The target is the electron transport complex protein RnfG from the PVC group.

Target sequence: MEKPKIVICIGSSCFSRGNTKNVEIAEKYLEENGYKDEVDVDLSGSLCQGHCAEGPIVVINDRIYTKVDTGLMLDLLRQALPPKEQKK

Starting minibinder sequence: SNYNKIKREVFRRIIREYTDRIDRIRAENADKSDDEIQKLIDPLYDEFMKKFNKEVEEEMKKQ

Modelled complex:
């Protein structure tokens, strides 16, 4: 399987709209679910060119998601990276 | 990649201070428009990006 790829926008609009919290959520999710080395995460300042009103912006496996709040970020992570079997 | 790994490490190390400052600005200016709040945060963003890019470059030199 190819490594999943996540690009999280750190441009000024996404920064001010709280995408820094989405980075923290993603990092915590990856660590807690054993994905830390299995996902390529890119923090990019160039994603929000012309998309400032639609921020925060996150790209997962080449699909662009807009207006990503922390709840949606978690949902997207769980869909793309299902929790590994942890407990019964 | 190693570059992305370094960016993530640097980001995690420095971002907490800036997230706290953003939260304070938004709390103190909750009655203002998004555009007005963005103008207040822009200087903070410039400071963050200078620090972030410099620290990433320094870590890359250790390779």
């Amino acid at each position: 399987m190819e490594k999943p790829k996540i690009v999280i926008c750190i441009g000024s609009s996404c920064f001010s709209r709280g995408n820094t919290k989405n980075v923290e959520i993603a990092e915590k999710y990856l660590e807690e679910n054993g994905y830390k080395d299995e996902v390529d995460v890119d923090l990019s300042g160039s994603l929000c060119q012309g998309h400032c009103a639609e921020g925060p912006i996150v790209v997962i496996n080449d699909r662009i998601y807009t207006k990503v709040d922390t709840g949606l970020m978690l949902d997207l992570l769980r869909q793309a990276l299902p929790p590994k079997e942890q407990k019964k | 990649s190693n570059y992305n790994k370094i960016k993530r490490e640097v980001f995690r190390r420095i971002i907490r201070e800036y997230t706290d400052r953003i939260d304070r600005i938004r709390a103190e200016n909750a009655d203002k428009s998004d555009d007005e709040i963005q103008k207040l945060i822009d200087p903070l963003y410039d400071e963050f990006m200078k620090k972030f890019n410099k620290e990433v470059e320094e870590e890359m030199k250790k390779q």

All structures and outcomes here are computed rather than measured, so real binding may differ.

## Variant 1: S1R, Q38F

Binder S1 grazes target D40, and binder Q38 hydrogen-bonds to target S12 and S16. What follows from S1R and Q38F?

The variant comes out behind in the prediction, so the starting design remains the reference, the design to beat. R1 finds no steady partner, and F38 rests against target S16 and R17. Lost hydrogen bonds, including binder N4's to target D40, may explain the setback.

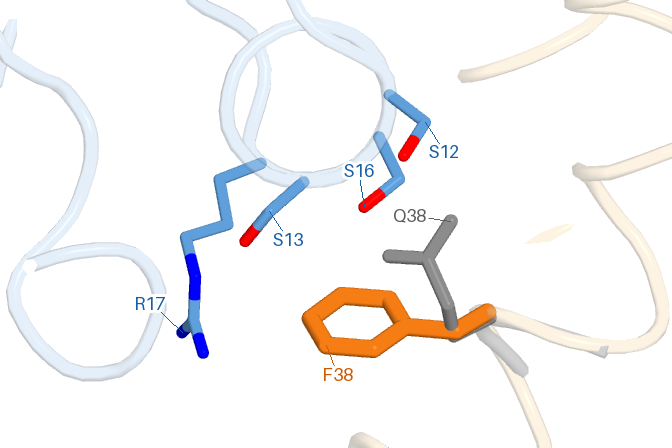
Q38F beside target S12, S13, S16 and R17, with the old side chain gray, the new one orange and target residues blue. Here and below, any dashes link polar atoms that lie close in one sampled model; some don't hold up in repeat predictions, and the text doesn't count them.

## Variant 2: R8S, Y45L

Binder R8 forms a salt bridge with target E27, while Y45 bonds to the backbone of target I10 and covers target G11, S12 and F15. How do R8S and Y45L fare?

By the model, binding becomes far less likely. No reliable pose emerges, but serine lacks the charge and leucine the hydroxyl, so two anchors may disappear together.

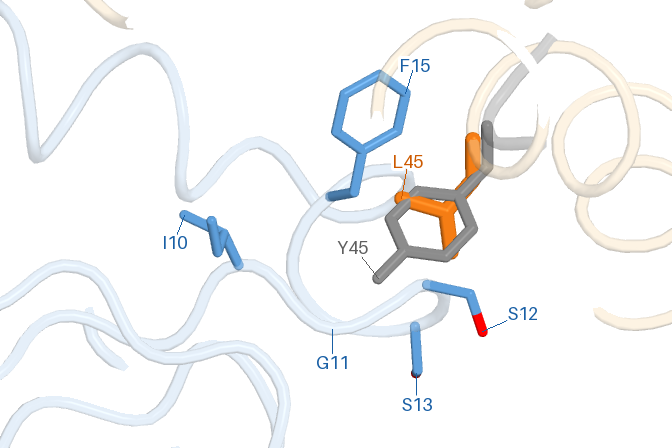
Y45L, overlaid on the earlier design's pose, with target I10, G11, S12, S13 and F15.

## Variant 3: N4E, F11V, I15E, F48M

Binder N4 bonds to target D40, F11 lies against target I10, T20, V23 and L43, I15 meets target T20, and F48 meets target F15. What if all four mutate?

The variant falls far behind in the prediction, and its placement is uncertain. Shrinking F11 or putting glutamate beside the target's acidic D40 and D42 could contribute, though neither is isolated.

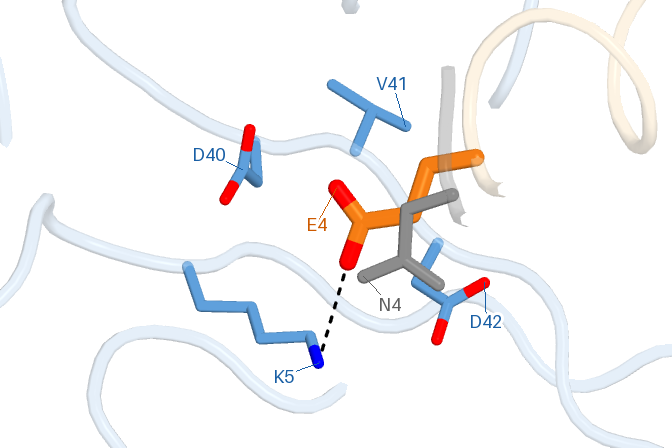
N4E with target K5, D40, V41 and D42.

## Variant 4: Q38R, F48V

Binder Q38 bonds to target S12 and S16, and F48 touches target F15. What do arginine and valine do in their places?

Predicted binding is about level, and the reference stays. R38 only leans on target S16, while V48 still reaches target F15. New contacts elsewhere may offset the lost bonds.

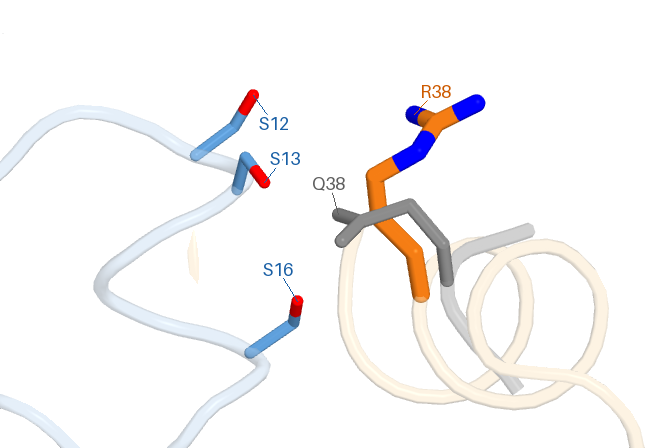
Q38R with target S12, S13 and S16.

## Variant 5: T19E, I22L

On the binder's first helix, T19 bonds to target T20 and touches target K21, while I22 meets target F15. What comes of T19E and I22L?

This pair is predicted to bind more tightly and becomes the reference. E19 keeps the bond and adds one to target K21's backbone, despite nearing the like-charged target E24. L22 reaches both target F15 and S16. Either gain could be responsible.

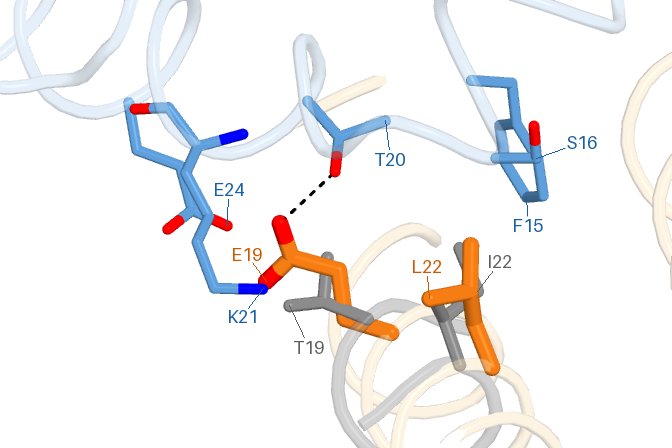
T19E and I22L with target F15, S16, T20, K21 and E24.

## Variant 6: S1Y, I41Y

Binder S1 now makes a backbone hydrogen bond with target D40, and I41 sits against target F15 and S16. How does tyrosine serve at both positions?

The model expects weaker binding. Y1 loses its partner, and Y41 retains only target S16. Binder R8 also loses contacts with the target strand, so a looser hold there may contribute.

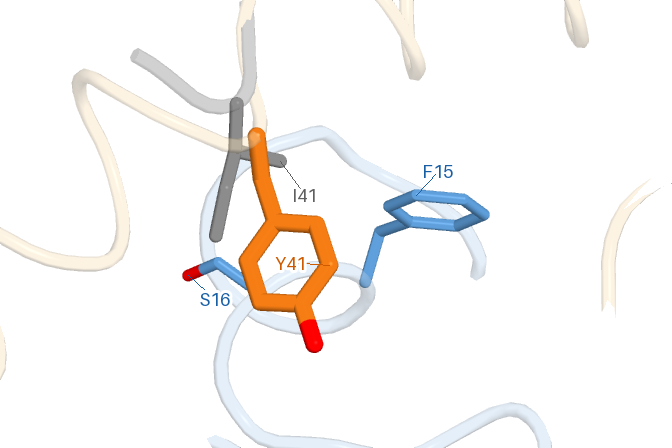
I41Y with target F15 and S16.

## Variant 7: R12K, Y45H

Binder R12 pairs with target E27, and Y45 bonds to target I10's backbone. What is the effect of R12K with Y45H?

The prediction is essentially unchanged, and neither mutation is kept. H45 bonds to the backbones of both target I10 and S12, perhaps compensating for the salt bridge that K12 fails to keep.

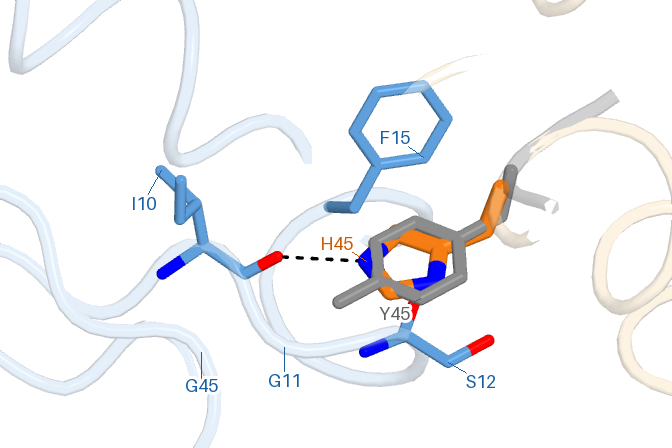
Y45H with target I10, G11, S12, F15 and G45.

## Variant 8: Y3M, D35A

Neither binder Y3 nor D35 steadily touches the target. What happens with methionine and alanine there?

The variant comes out ahead in the prediction and becomes the reference. The new residues make no steady contact either, so the interface contacts do not explain the gain.

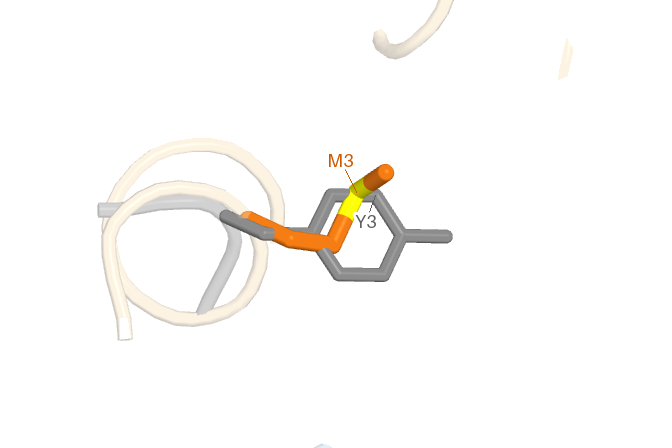
Y3M, with no target residue near enough to draw.

## Variant 9: D42W, Y45L

On the binder's second helix, D42 bonds to target S12 and Y45 to target I10's backbone. How do tryptophan and leucine compare?

Predicted binding is far weaker. Both new residues touch target S12, but their hydrogen bonds are gone, as are binder Q38's to target S12 and S16. This patch seems to need polar partners as well as packing.

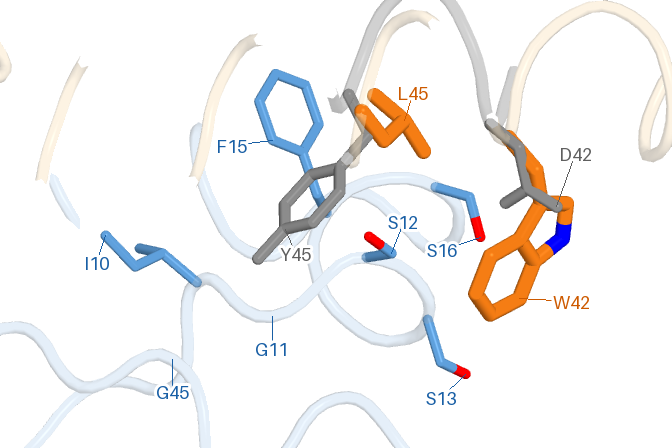
Y45L and D42W with target I10, G11, S12, S13, F15, S16 and G45.

## Variant 10: K5A, R16F, I41S, Y45H

Binder K5 grazes target D37, R16 has no steady partner, I41 meets target F15 and S16, and Y45 bonds to target I10. Where do these four mutations lead?

The model finds this variant more likely to bind, making it the reference. H45 bonds to the backbones of target I10 and S12, while A5, F16 and S41 make little or no contact. The extra bond may help, but Y45H brought no net gain in variant 7, so credit remains unassigned.

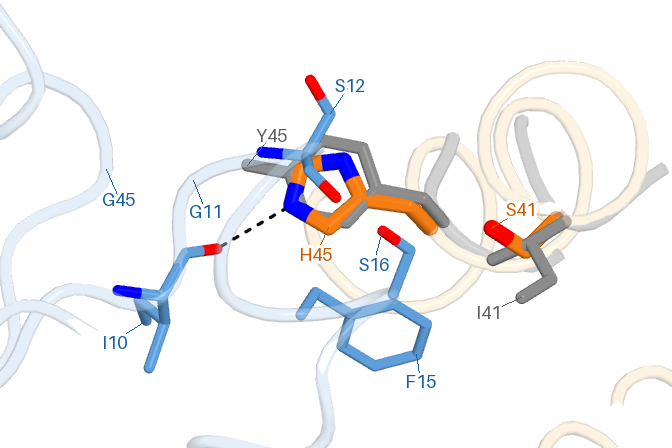
Y45H and I41S with target I10, G11, S12, F15, S16 and G45.

## Variant 11: N2M, E19M

Binder N2 has no steady partner, while E19 bonds to target T20 and now forms a salt bridge with target K21. What do two methionines bring?

They come out behind in the prediction. M2 stays unengaged, and M19 lies against target T20, K21 and E24 without polar bonds. Those bonds may outweigh glutamate's repulsion from target E24.

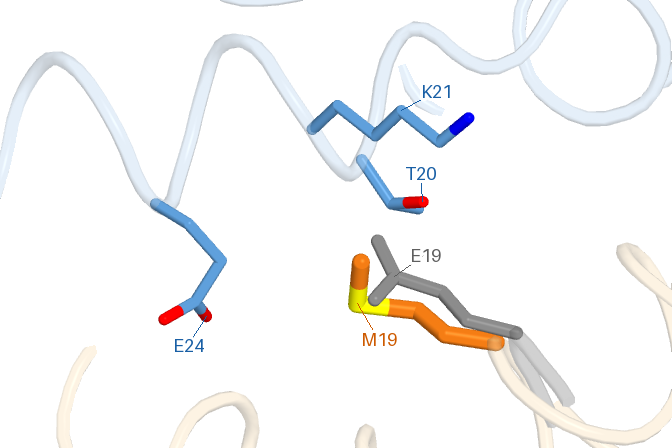
E19M with target T20, K21 and E24.

## Variant 12: R8K, E19T

Binder R8 pairs with target E27 and bonds to target V41's backbone, while E19 pairs with target K21. How does the design respond to R8K and E19T?

It is far less likely to bind, by the model. K8 still touches both partners but bonds to neither, and T19 keeps a bond to target T20 without the charge pair. Losing two salt bridges together is a plausible cause.

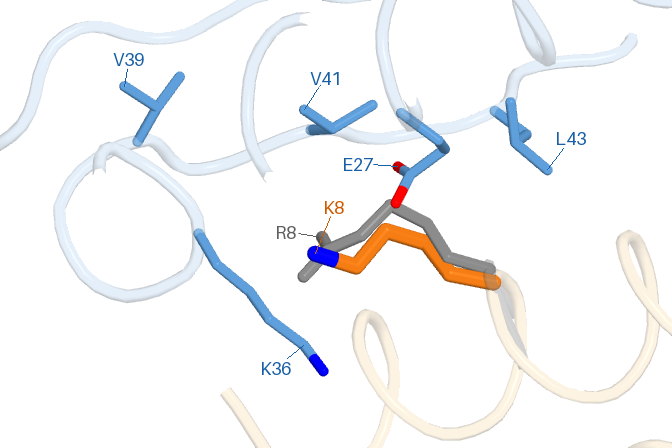
R8K with target E27, K36, V39, V41 and L43.

## Variant 13: Q38R, F48Y

Binder Q38 contacts target S12, S13 and S16, and F48 rests on target F15. What results from Q38R with F48Y?

The pair lands far behind in the prediction. R38 still bonds to target S12, but Y48 leaves target F15 and only brushes target I10. Since variant 4 tolerated Q38R, suspicion falls on tyrosine's hydroxyl in a nonpolar spot, although the backgrounds differ.

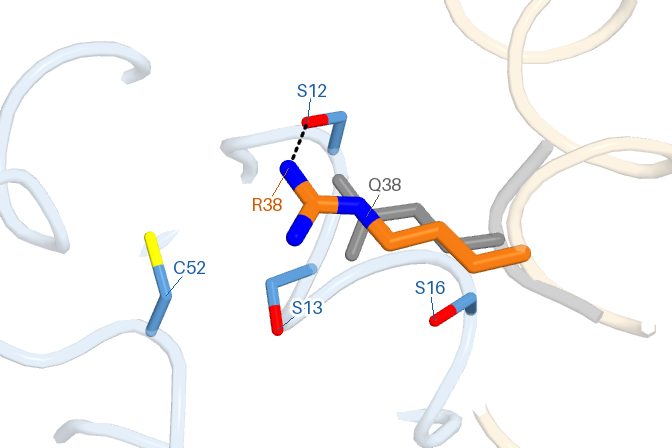
Q38R with target S12, S13, S16 and C52.

## Variant 14: F11V, S41D

Binder F11 spans target T20, V23 and L43, while S41 skims target F15 and S16. What do valine and aspartate change?

The model expects much weaker binding. D41 gains a hydrogen bond to target S16, but V11 reaches only target L43. Valine is probably too small to fill this hydrophobic patch.

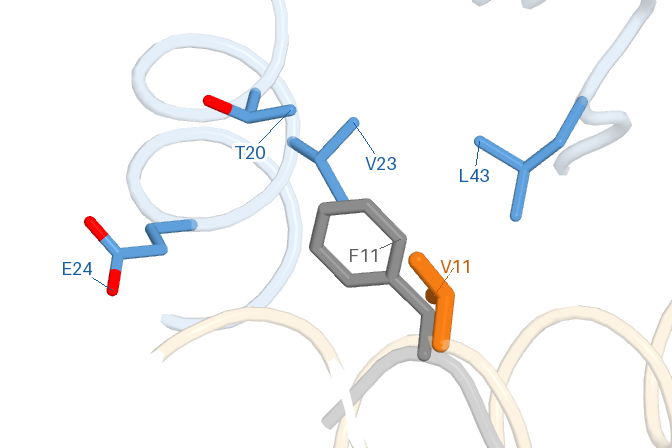
F11V with target T20, V23, E24 and L43.

## Variant 15: F11L, Q38E

With binder F11 on that same patch and Q38 bonded to target S12, how do leucine and glutamate perform?

The variant trails the reference in the prediction. L11 keeps target V23 and L43 but misses target T20, while E38 adds a bond to target S13's backbone. Reduced packing at binder position 11 is again a likely cost.

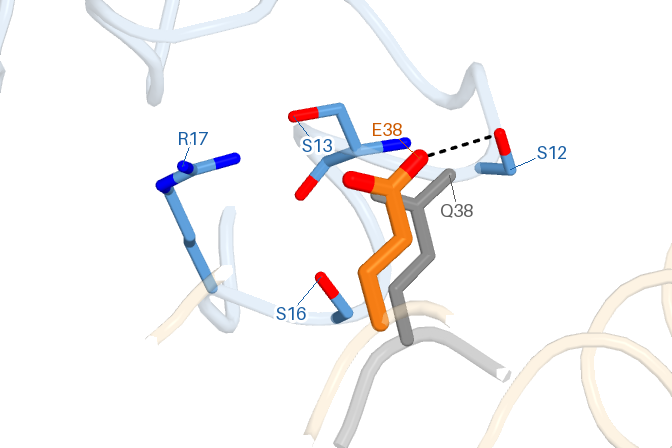
Q38E with target S12, S13, S16 and R17.

## Variant 16: K7L, F11A

Binder K7 pairs with target D42 and bonds to the backbone of target L43, a residue binder F11 also touches. What about K7L and F11A?

Binding becomes much less likely, by the model. L7 and A11 hardly reach the target. Losing the salt bridge and the aromatic packing probably both matter, though their shares cannot be separated.

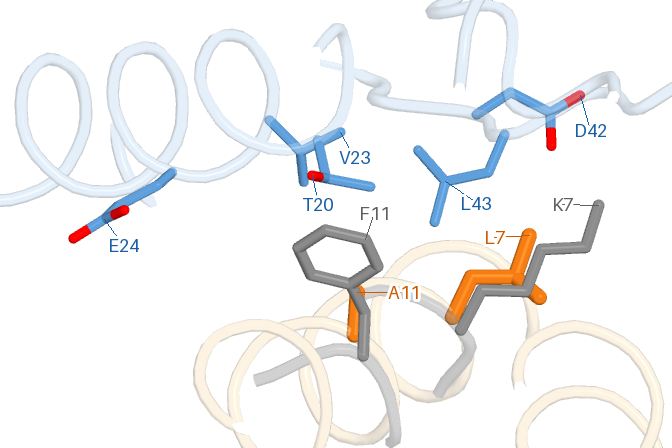
F11A and K7L with target T20, V23, E24, D42 and L43.

## Variant 17: K7Y, E19Y, Q38T, L44M

Binder K7, E19, Q38 and L44 engage target D42, K21, S12 and F15, respectively. How does replacing all four turn out?

The prediction puts this variant far behind. Without a trustworthy pose its contacts are unknown, but the two tyrosines remove charges that supported salt bridges, which may explain the drop.

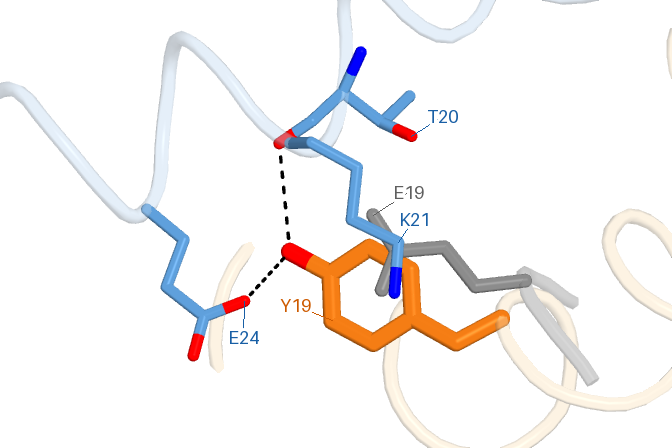
E19Y with target T20, K21 and E24.

## Variant 18: K39A, S41I

Binder K39 has no steady partner, and S41 only skims target F15 and S16. What does restoring isoleucine alongside K39A do?

The model sees little difference, so the reference stands. I41 settles against both target residues again, while binder D34 loses its salt bridge to target R17. The gains and losses may cancel.

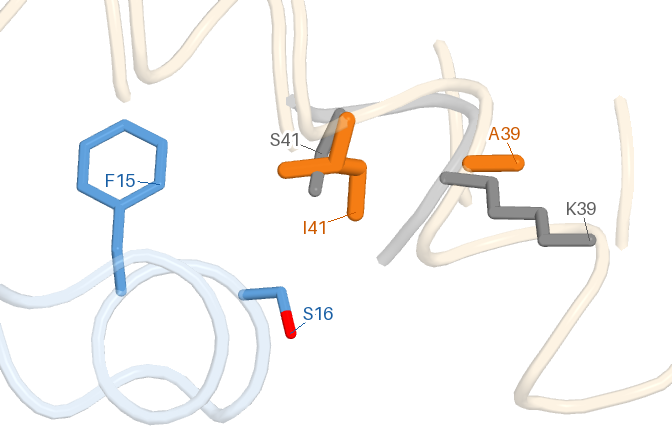
S41I and K39A with target F15 and S16.

## Variant 19: R26K, D34E

Binder R26 bonds to target S16's backbone, and D34 pairs with target R17. How do lysine and glutamate fare?

They roughly tie with the reference in the prediction and are not kept. K26 and E34 preserve both interactions, suggesting some latitude in side-chain shape here.

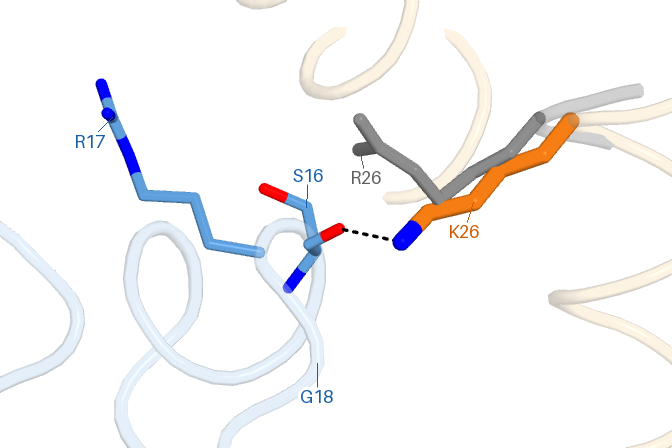
R26K with target S16, R17 and G18.

## What the predictions favor

Variant 10 is the best overall and is predicted to bind far more tightly than the start. It carries Y3M, K5A, R16F, T19E, I22L, D35A, I41S and Y45H.

Final sequence: SNMNAIKREVFRRIIFEYEDRLDRIRAENADKSDAEIQKLSDPLHDEFMKKFNKEVEEEMKKQ

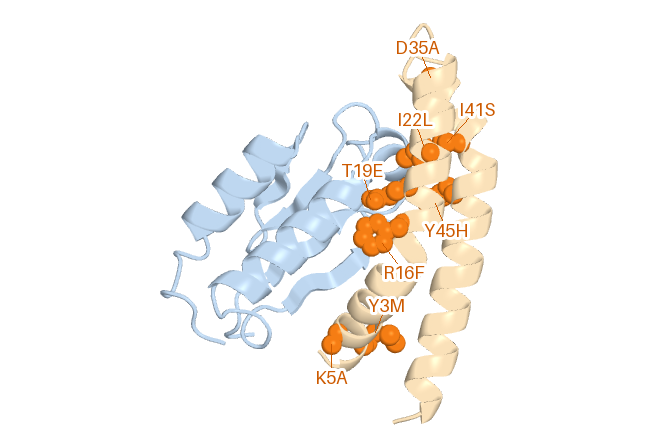
The final complex, with the target pale blue, the binder pale orange and side chains that differ from the start as orange spheres.

Because mutations always came in groups, each preference is an inference. On the binder's first helix, the predictions favor a large hydrophobic residue at position 11, with phenylalanine covering target T20, V23 and L43. Matching charges flank it: binder K7 for target D42, R8 for target E27, and E19 for target K21.

Around target F15, they favor nonpolar side chains such as binder L22, L44 and F48. The target's I10 backbone and nearby serines call for hydrogen bonds, supplied by histidine or tyrosine at binder position 45 and a polar residue such as glutamine at 38. Binder position 41 accepts serine or isoleucine, and positions 26 and 34 tolerate swaps that keep their charge.

The predictions argue against shrinking binder F11, giving up its flanking salt bridges, putting tyrosine at 48, or replacing the hydrogen-bonding residues at 38 and 45 with purely hydrophobic ones.